Side-chain requirements for a nanobody against SrrA

This site on SrrA, a transcriptional regulatory protein from Eubacteriales, poses a problem of mixed chemistry. Its helices expose aromatic rings next to acidic side chains, and the surrounding loops are rich in polar and charged groups. A nanobody has to cover the greasy surface while giving any polar group it buries a substitute for water. All structures and effects on binding described here are computed predictions, and none has been measured.

The target sequence is: MIETDKSLVYGKLQISPESRTVYADEQEVVITRMEFDVLYFLASNSDIAFTREQIYDAVSKDDYSGGAYIIRDIIYRLWAKLKITNIRTLHGYGYKFCIDHEKNNAMS

The starting nanobody is: QLQLVESGGGLVQAGGSMRLSCAASGSVYYYVMGWHRQAPGKQRELVAAILMRLTYYDDSVKGRFTISRDNTKNTVYLQMNSLKVEDTAVYYCAYLLKFLGDAAYWGQGTQVTVSS

This is the structural model for those sequences.
Amino acid sequence: MIETDKSLVYGKLQISPESRTVYADEQEVVITRMEFDVLYFLASNSDIAFTREQIYDAVSKDDYSGGAYIIRDIIYRLWAKLKITNIRTLHGYGYKFCIDHEKNNAMS
Amino acid sequence: QLQLVESGGGLVQAGGSMRLSCAASGSVYYYVMGWHRQAPGKQRELVAAILMRLTYYDDSVKGRFTISRDNTKNTVYLQMNSLKVEDTAVYYCAYLLKFLGDAAYWGQGTQVTVSS
Repeated sequence: MIETDKSLVYGKLQISPESRTVYADEQEVVITRMEFDVLYFLASNSDIAFTREQIYDAVSKDDYSGGAYIIRDIIYRLWAKLKITNIRTLHGYGYKFCIDHEKNNAMS
Repeated sequence: QLQLVESGGGLVQAGGSMRLSCAASGSVYYYVMGWHRQAPGKQRELVAAILMRLTYYDDSVKGRFTISRDNTKNTVYLQMNSLKVEDTAVYYCAYLLKFLGDAAYWGQGTQVTVSS
């Protein structure tokens, strides 16, 4: 299964979708399933802006109703747990995962 | 290698319905999957895309087409309702590099012909 190893590396941040694990500075950071899916959704589509509603639609199941408002809380928890600056707020719109441009591109 | 096999195309009368299938050789939940179409003499254009539960539709098909996925079968579907002659095209399943971005890999395509 060639496409199952789609880990992402952004500086000190390592995100592994197969195991749903995240490392910051080589230390595993424990996050929830929804926090992981939000992080991976944004990081795998870096530099693309998404609305809160788009992010919510991507990660939430209909079984657990909640407005797109929960995305703000999830992003806040990701910032607090991961200590990263990659996830940027686009006021009035949503969020974007920003990469260090030349370094990340050159590493690929 | 990721393999994509489309099926379900054929001839249908205008106003009819058809479901296309794209069987993938592996899990595609975390990948951006898309359906594109190419009408005779036209460029290939994105019709619908899916990433996790997020969907996108071109305005020409919104409300008529539905993209979905069965994760247990690694299959992406395109349900096409209220078909028009203008929907006649070869439909391609694709893996996209990013949401609404360039395709990294294409299936071989399946012909959809809508007759009046």

Residues are numbered sequentially along each chain, without an antibody numbering scheme. Each variant is made from, and compared with, the best design so far, called the parent sequence.

V28T, in CDR1, makes the nanobody more likely to bind, by the model. Neither valine nor threonine keeps a steady contact with the target here. Elsewhere, binder Tyr31 loses its hydrogen bond to the backbone of target Glu3, and binder Arg53 is no longer close to the like charge of target Lys61. A hydroxyl on a side chain of the same shape may suit the loop or its contact with water, but the contacts establish no cause. Thr28 is carried forward.

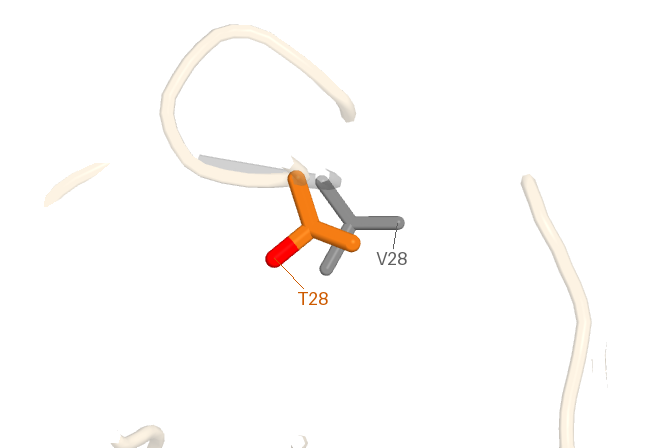
V28T is shown with the old side chain gray and the new one orange; target residues, blue in the close-ups, are too distant to be drawn here. Throughout, dashed lines are the polar contacts of just the one model drawn; some don't hold up in repeat predictions, and the text doesn't count them.

With M52G in CDR2, the model finds binding far less likely. Binder Met52 lies against target Asp37, Tyr40, Phe41 and Ala58, whereas glycine only grazes Asp57 and Ala58. Binder Arg53 moves its backbone hydrogen bond from target Ala58 to Asp57, and binder Tyr30 loses its bond to Asp37. Removing the side chain probably leaves a gap against the helices that small rearrangements cannot fill.

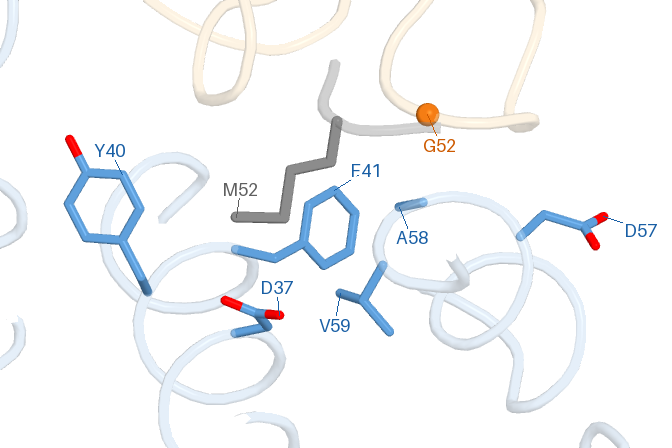
M52G is shown with target Asp37, Tyr40, Phe41, Asp57 and Ala58.

M52H puts an imidazole ring at the same position and is far less likely to bind, by the model. Histidine touches target Ala58 and hydrogen-bonds to its backbone, but gives up Asp37, Tyr40 and Phe41. The nanobody shifts, with CDR2 gaining contacts to target Asp57 while binder Tyr30 loses Pro17, Arg20 and Phe36. A rigid, polar ring seems unable to follow the path of the flexible methionine.

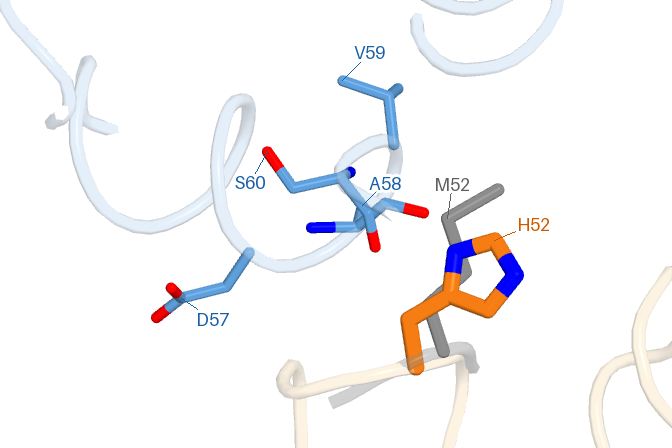
M52H is shown near target Asp57, Ala58, Val59 and Ser60, with the old binder laid onto the new pose.

The M52V variant is predicted to be far less likely to bind. It cannot be placed reliably on the target, so there are no new contacts to interpret. Valine is hydrophobic but short and branched near the backbone. Together with glycine and histidine, it suggests that this position needs methionine's reach and flexibility as well as its nonpolar character.

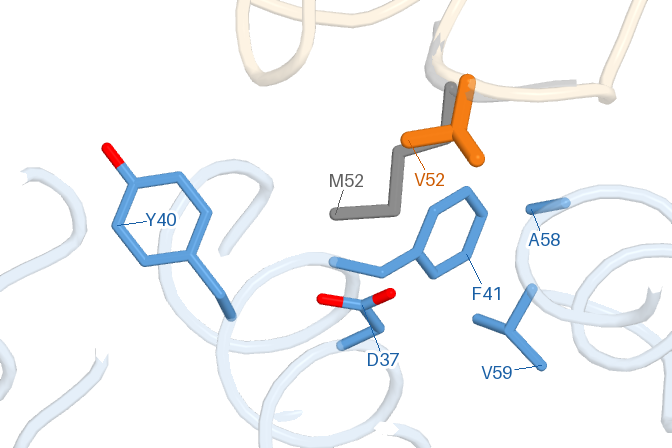
M52V is laid onto the earlier design's pose, beside target Asp37, Tyr40, Phe41 and Ala58.

In CDR3, K98Q leaves the modelled likelihood of binding about the same. Like lysine, glutamine rests against target Asn45 and Ile48 and hydrogen-bonds to the backbone of Ser46, although the bond to the Ser46 side chain is lost. Binder Arg53 also loses a bond to the backbone of target Ser60 and approaches Lys61. The positive charge at position 98 appears dispensable when a slender hydrogen-bond donor remains. The parent sequence keeps Lys98.

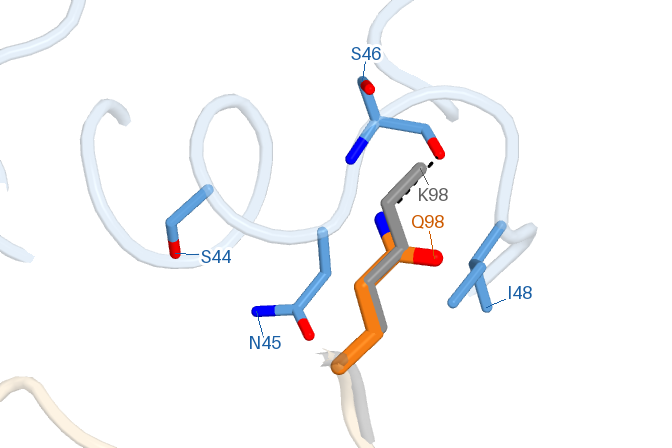
K98Q is shown with target Ser44, Asn45, Ser46 and Ile48.

Next door, L97V is about as likely to bind as the parent sequence, by the model. Both leucine and valine merely brush target Ser44, so shortening the side chain probably sacrifices little. Binder Gln1 gains a contact with target Met1 and binder Tyr30 with Arg20, while binder Arg53 nears the like charge of Lys61. These shifts bring no net benefit, and Leu97 stays.

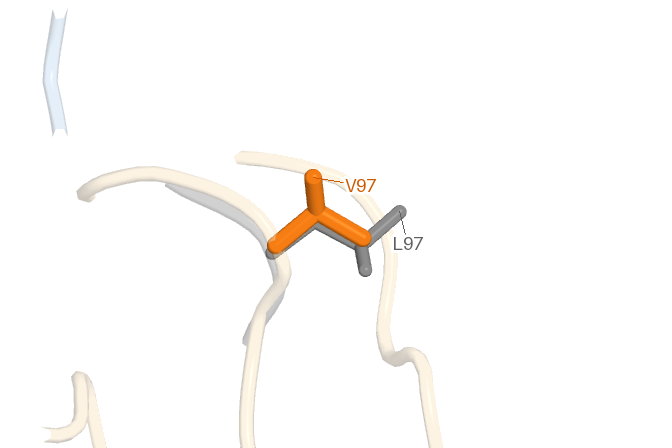
L97V is shown with no target residue near enough to be drawn.

L54Q, in CDR2, makes predicted binding far less likely. Binder Leu54 sits against target Phe41, Gln54 and Ala58, and the glutamine variant yields no trustworthy arrangement of the complex. A plausible reason is that an amide is costly to take out of water and press against the nonpolar side chains of Phe41 and Ala58.

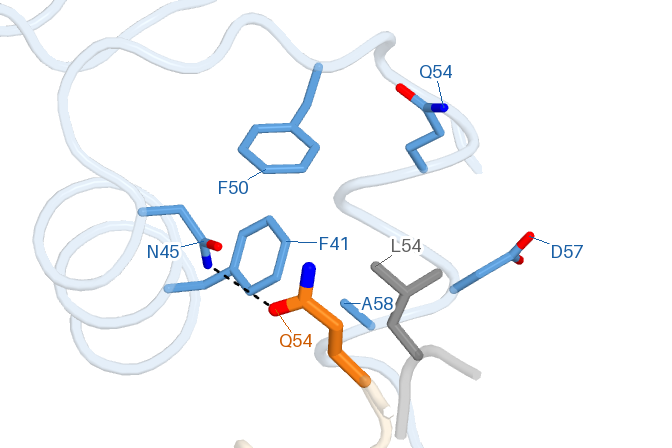
L54Q is shown with target residues including Phe41, Phe50, Gln54 and Ala58.

The model rates F99N, in CDR3, as far less likely to bind. In the parent sequence, Phe99 lays its ring against target Phe50 while its backbone hydrogen-bonds to Asn45. With asparagine, the position of the nanobody becomes uncertain. The backbone could in principle still form that bond, so the loss of a large nonpolar partner for Phe50 is the likelier explanation.

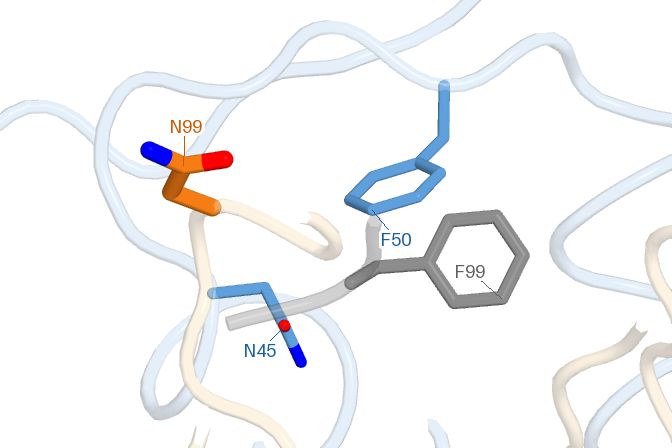
F99N is laid onto the earlier design's pose, next to target Asn45 and Phe50.

Y30I, in CDR1, leaves the nanobody far less likely to bind in the prediction. Binder Tyr30 fits against target Pro17, Phe36 and Tyr40 and hydrogen-bonds to Arg20 and Asp37, so it answers both sides of the site's chemistry. No dependable binding geometry emerges for isoleucine. It has neither the flat ring nor the hydroxyl, and this mutation cannot tell us which loss matters more.

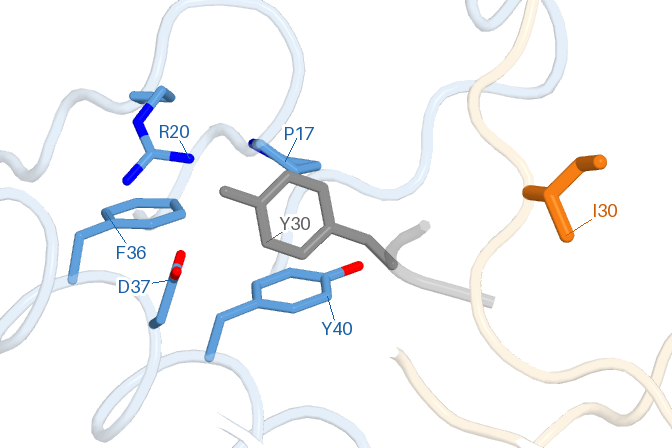
Y30I is laid onto the earlier design's pose, among target Pro17, Arg20, Phe36, Asp37 and Tyr40.

At the adjacent CDR1 position, Y29R is far less likely to bind, by the model. Binder Tyr29 makes only glancing contact with target Asp37 and Ala58, yet the arginine variant has no well-defined placement. A positive charge might look attractive near Asp37, but nothing indicates that a salt bridge forms. The sparse contacts of the tyrosine do not explain so large a loss.

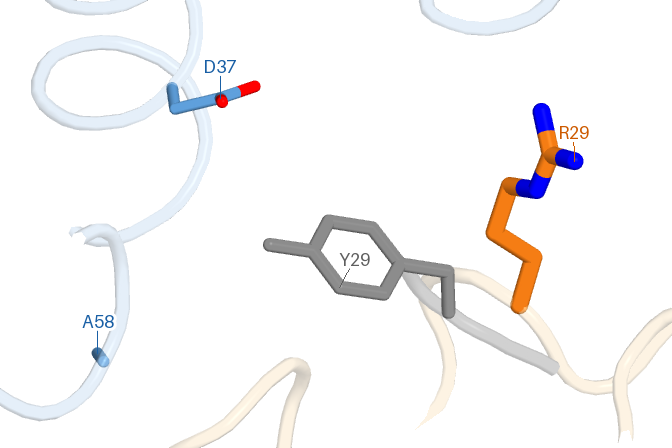
Y29R is shown with target Asp37 and Ala58.

Y29I substitutes an uncharged, branched side chain, and computed binding becomes far less likely. The light touch of tyrosine on target Asp37 and Ala58 again gives way to a complex too uncertain to read. Arginine's charge therefore cannot be the whole problem at this position, and hydrophobicity alone does not seem to be enough.

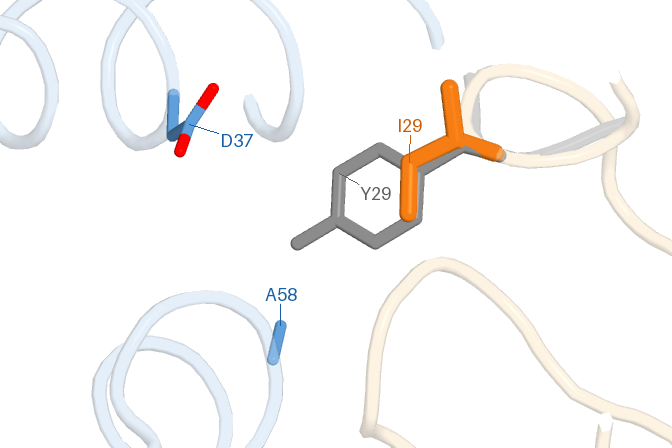
Y29I is shown beside target Asp37 and Ala58.

With Y29H, which keeps an aromatic ring, the variant is far less likely to bind, by the model. Histidine makes no lasting target contact, and binder Met52 loses its contacts with target Tyr40 and Ala58. One reading that fits all three substitutions is that the large tyrosine ring braces the binder's own loops and helps position Met52. A residue can matter even when it hardly meets the target.

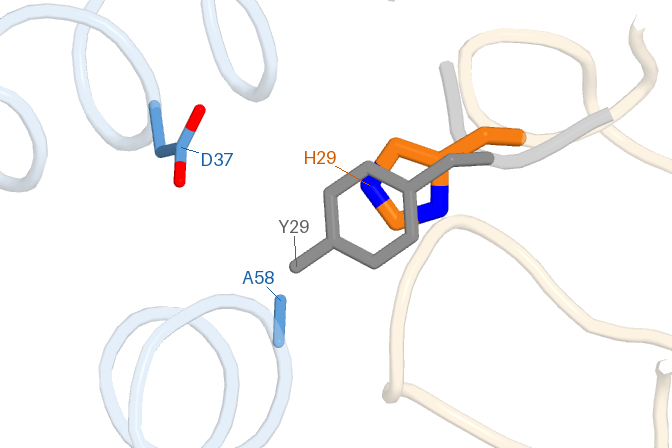
Y29H is shown near target Asp37 and Ala58.

K98F, in CDR3, makes binding far less likely according to the model. Phenylalanine still touches target Ile48, but loses the contact with Asn45 and the hydrogen bonds to Ser46. Since glutamine keeps the bond to the Ser46 backbone and is tolerated, this target loop probably needs a polar partner. The bulk of the ring may add to the cost.

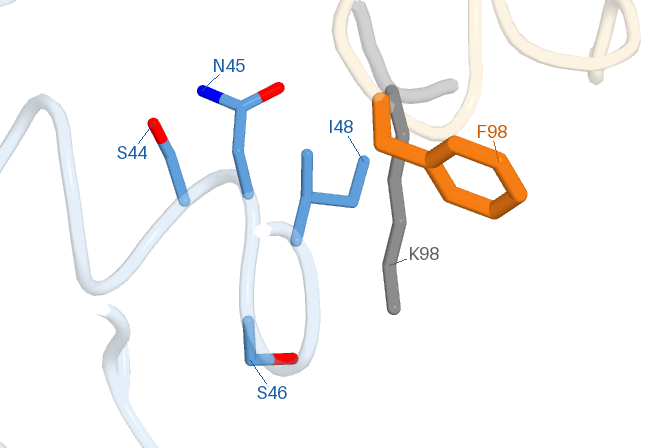
K98F is shown with target Ser44, Asn45, Ser46 and Ile48.

The CDR2 mutation L54M gives a variant predicted to be far less likely to bind. Methionine retains target Phe41 and Ala58 but trades Gln54 for Phe50. At the same time, binder Phe99 loses Phe50 and binder Met52 loses Ala58. The longer side chain may intrude on its neighbours. Taken with the glutamine result, this points to a need for leucine's compact, branched shape as well as its hydrophobicity.

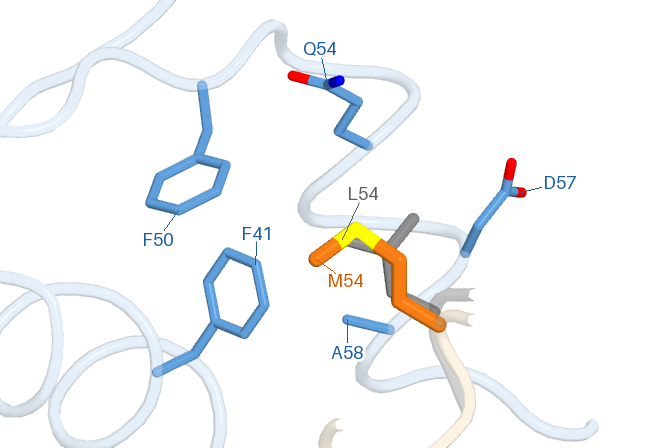
L54M is shown with target Phe41, Phe50, Gln54, Asp57 and Ala58.

R53K, also in CDR2, makes no appreciable difference to the modelled chance of binding. Lysine preserves the contact with target Ala58 and the backbone-to-backbone hydrogen bond to it. It gives up arginine's contact with Lys61 and its bond to the Ser60 backbone, while binder Gln1 gains a backbone bond to target Ile2. The main-chain interaction may count for more here than the tip of the side chain. Arg53 is retained.

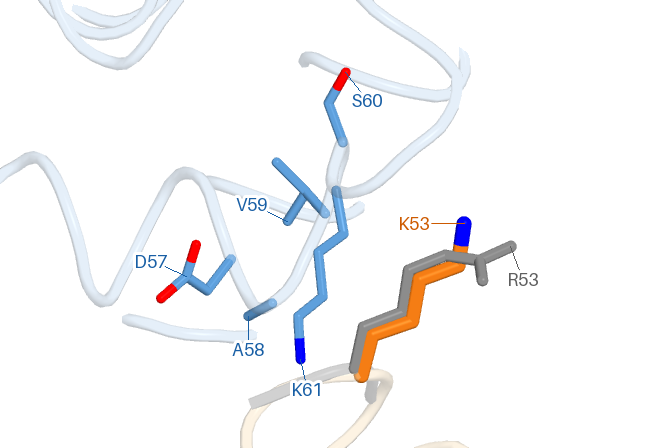
R53K is shown with target Asp57, Ala58, Val59, Ser60 and Lys61.

By the model, L51I in CDR2 is more likely to bind. Leucine and isoleucine both lie against target Phe41, so the contacts do not reveal why. Moving the branch closer to the backbone may improve the fit against the ring or steady the segment that carries binder Met52. Ile51 joins Thr28 in the parent sequence.

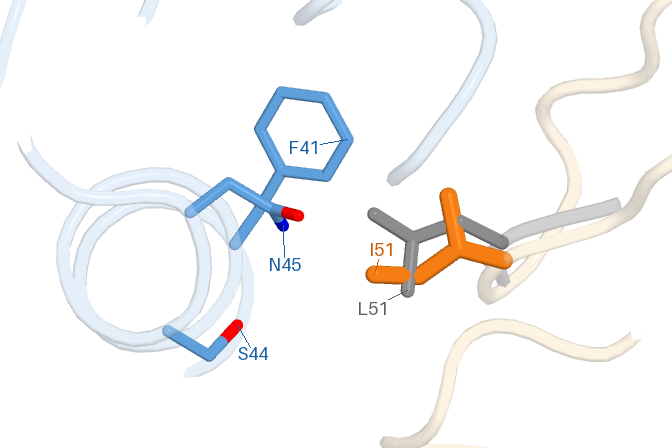
L51I is shown with target Phe41, Ser44 and Asn45.

F99L, in CDR3, is less likely to bind than this updated parent sequence, by the model. Leucine keeps both the backbone hydrogen bond to target Asn45 and the contact with Phe50, though binder Met52 loses Ala58. The setback is milder than the one asparagine causes. This suggests that an aliphatic side chain does part of the job, while a broad aromatic face suits Phe50 better. Phe99 stays.

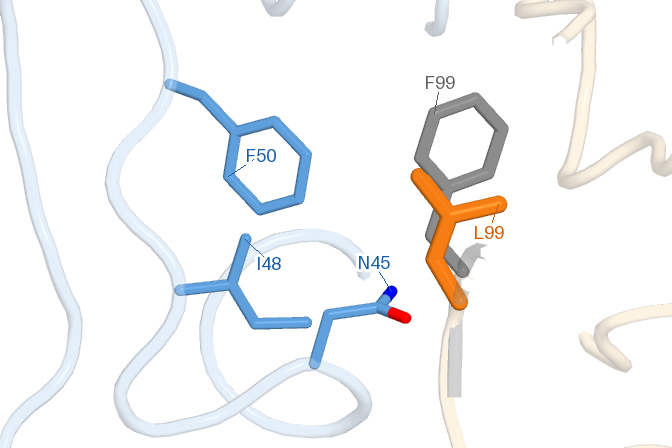
F99L is shown with target Asn45, Ile48 and Phe50.

Y31S, in CDR1, makes the nanobody more likely to bind in the prediction. In the parent sequence, Tyr31 leans on target Lys6 and hydrogen-bonds to its backbone. Serine instead bonds to target Asp5 through both its hydroxyl and its backbone. Binder Ser27 gains hydrogen bonds to target Thr4 and Asp5, and the backbone of binder Tyr29 also bonds to Asp5. The smaller side chain apparently lets the target's N-terminal segment settle against CDR1, where donors can gather around the carboxylate. Ser31 is kept.

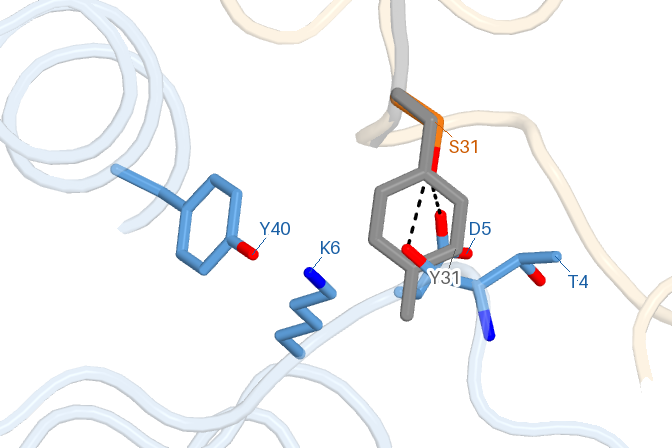
Y31S is shown with target Thr4, Asp5, Lys6 and Tyr40.

The best design of the series combines V28T, L51I and Y31S. By the model, it is far more likely to bind than the starting nanobody, and its interface is predicted with confidence.

Its sequence is: QLQLVESGGGLVQAGGSMRLSCAASGSTYYSVMGWHRQAPGKQRELVAAIIMRLTYYDDSVKGRFTISRDNTKNTVYLQMNSLKVEDTAVYYCAYLLKFLGDAAYWGQGTQVTVSS

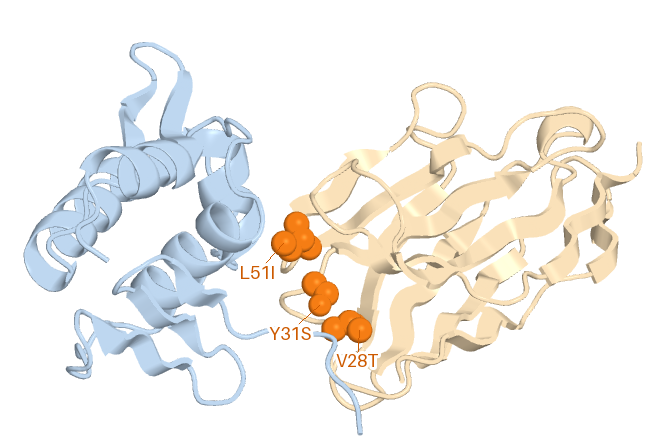
The whole final complex is shown with the target pale blue, the binder pale orange and the side chains that differ from the start as orange spheres.

The predictions favor a binder that covers the target's helices with closely fitted nonpolar side chains. In CDR2, this means a long, flexible Met52 reaching across target Asp37, Tyr40, Phe41 and Ala58, with branched Ile51 and Leu54 against Phe41. Binder Tyr30 extends the patch to target Pro17 and Phe36 while bonding to Arg20 and Asp37, and binder Phe99 supplies an aromatic partner for target Phe50.

Around this core, the predictions favor hydrogen bonds to the target's loops. Binder position 31 does better with a small serine facing target Asp5, position 98 takes a slender donor such as lysine or glutamine for the Ser46 backbone, and position 53 accepts arginine or lysine with its backbone bonded to helical Ala58. Threonine is preferred to valine at binder position 28, and Tyr29 is worth keeping despite its slight contact, while position 97 tolerates leucine or valine. The changes to avoid are shortening or stiffening Met52, putting polar amides at 54 or 99, lengthening Leu54, replacing the aromatic residues at 29, 30 or 99, and placing a nonpolar ring at 98.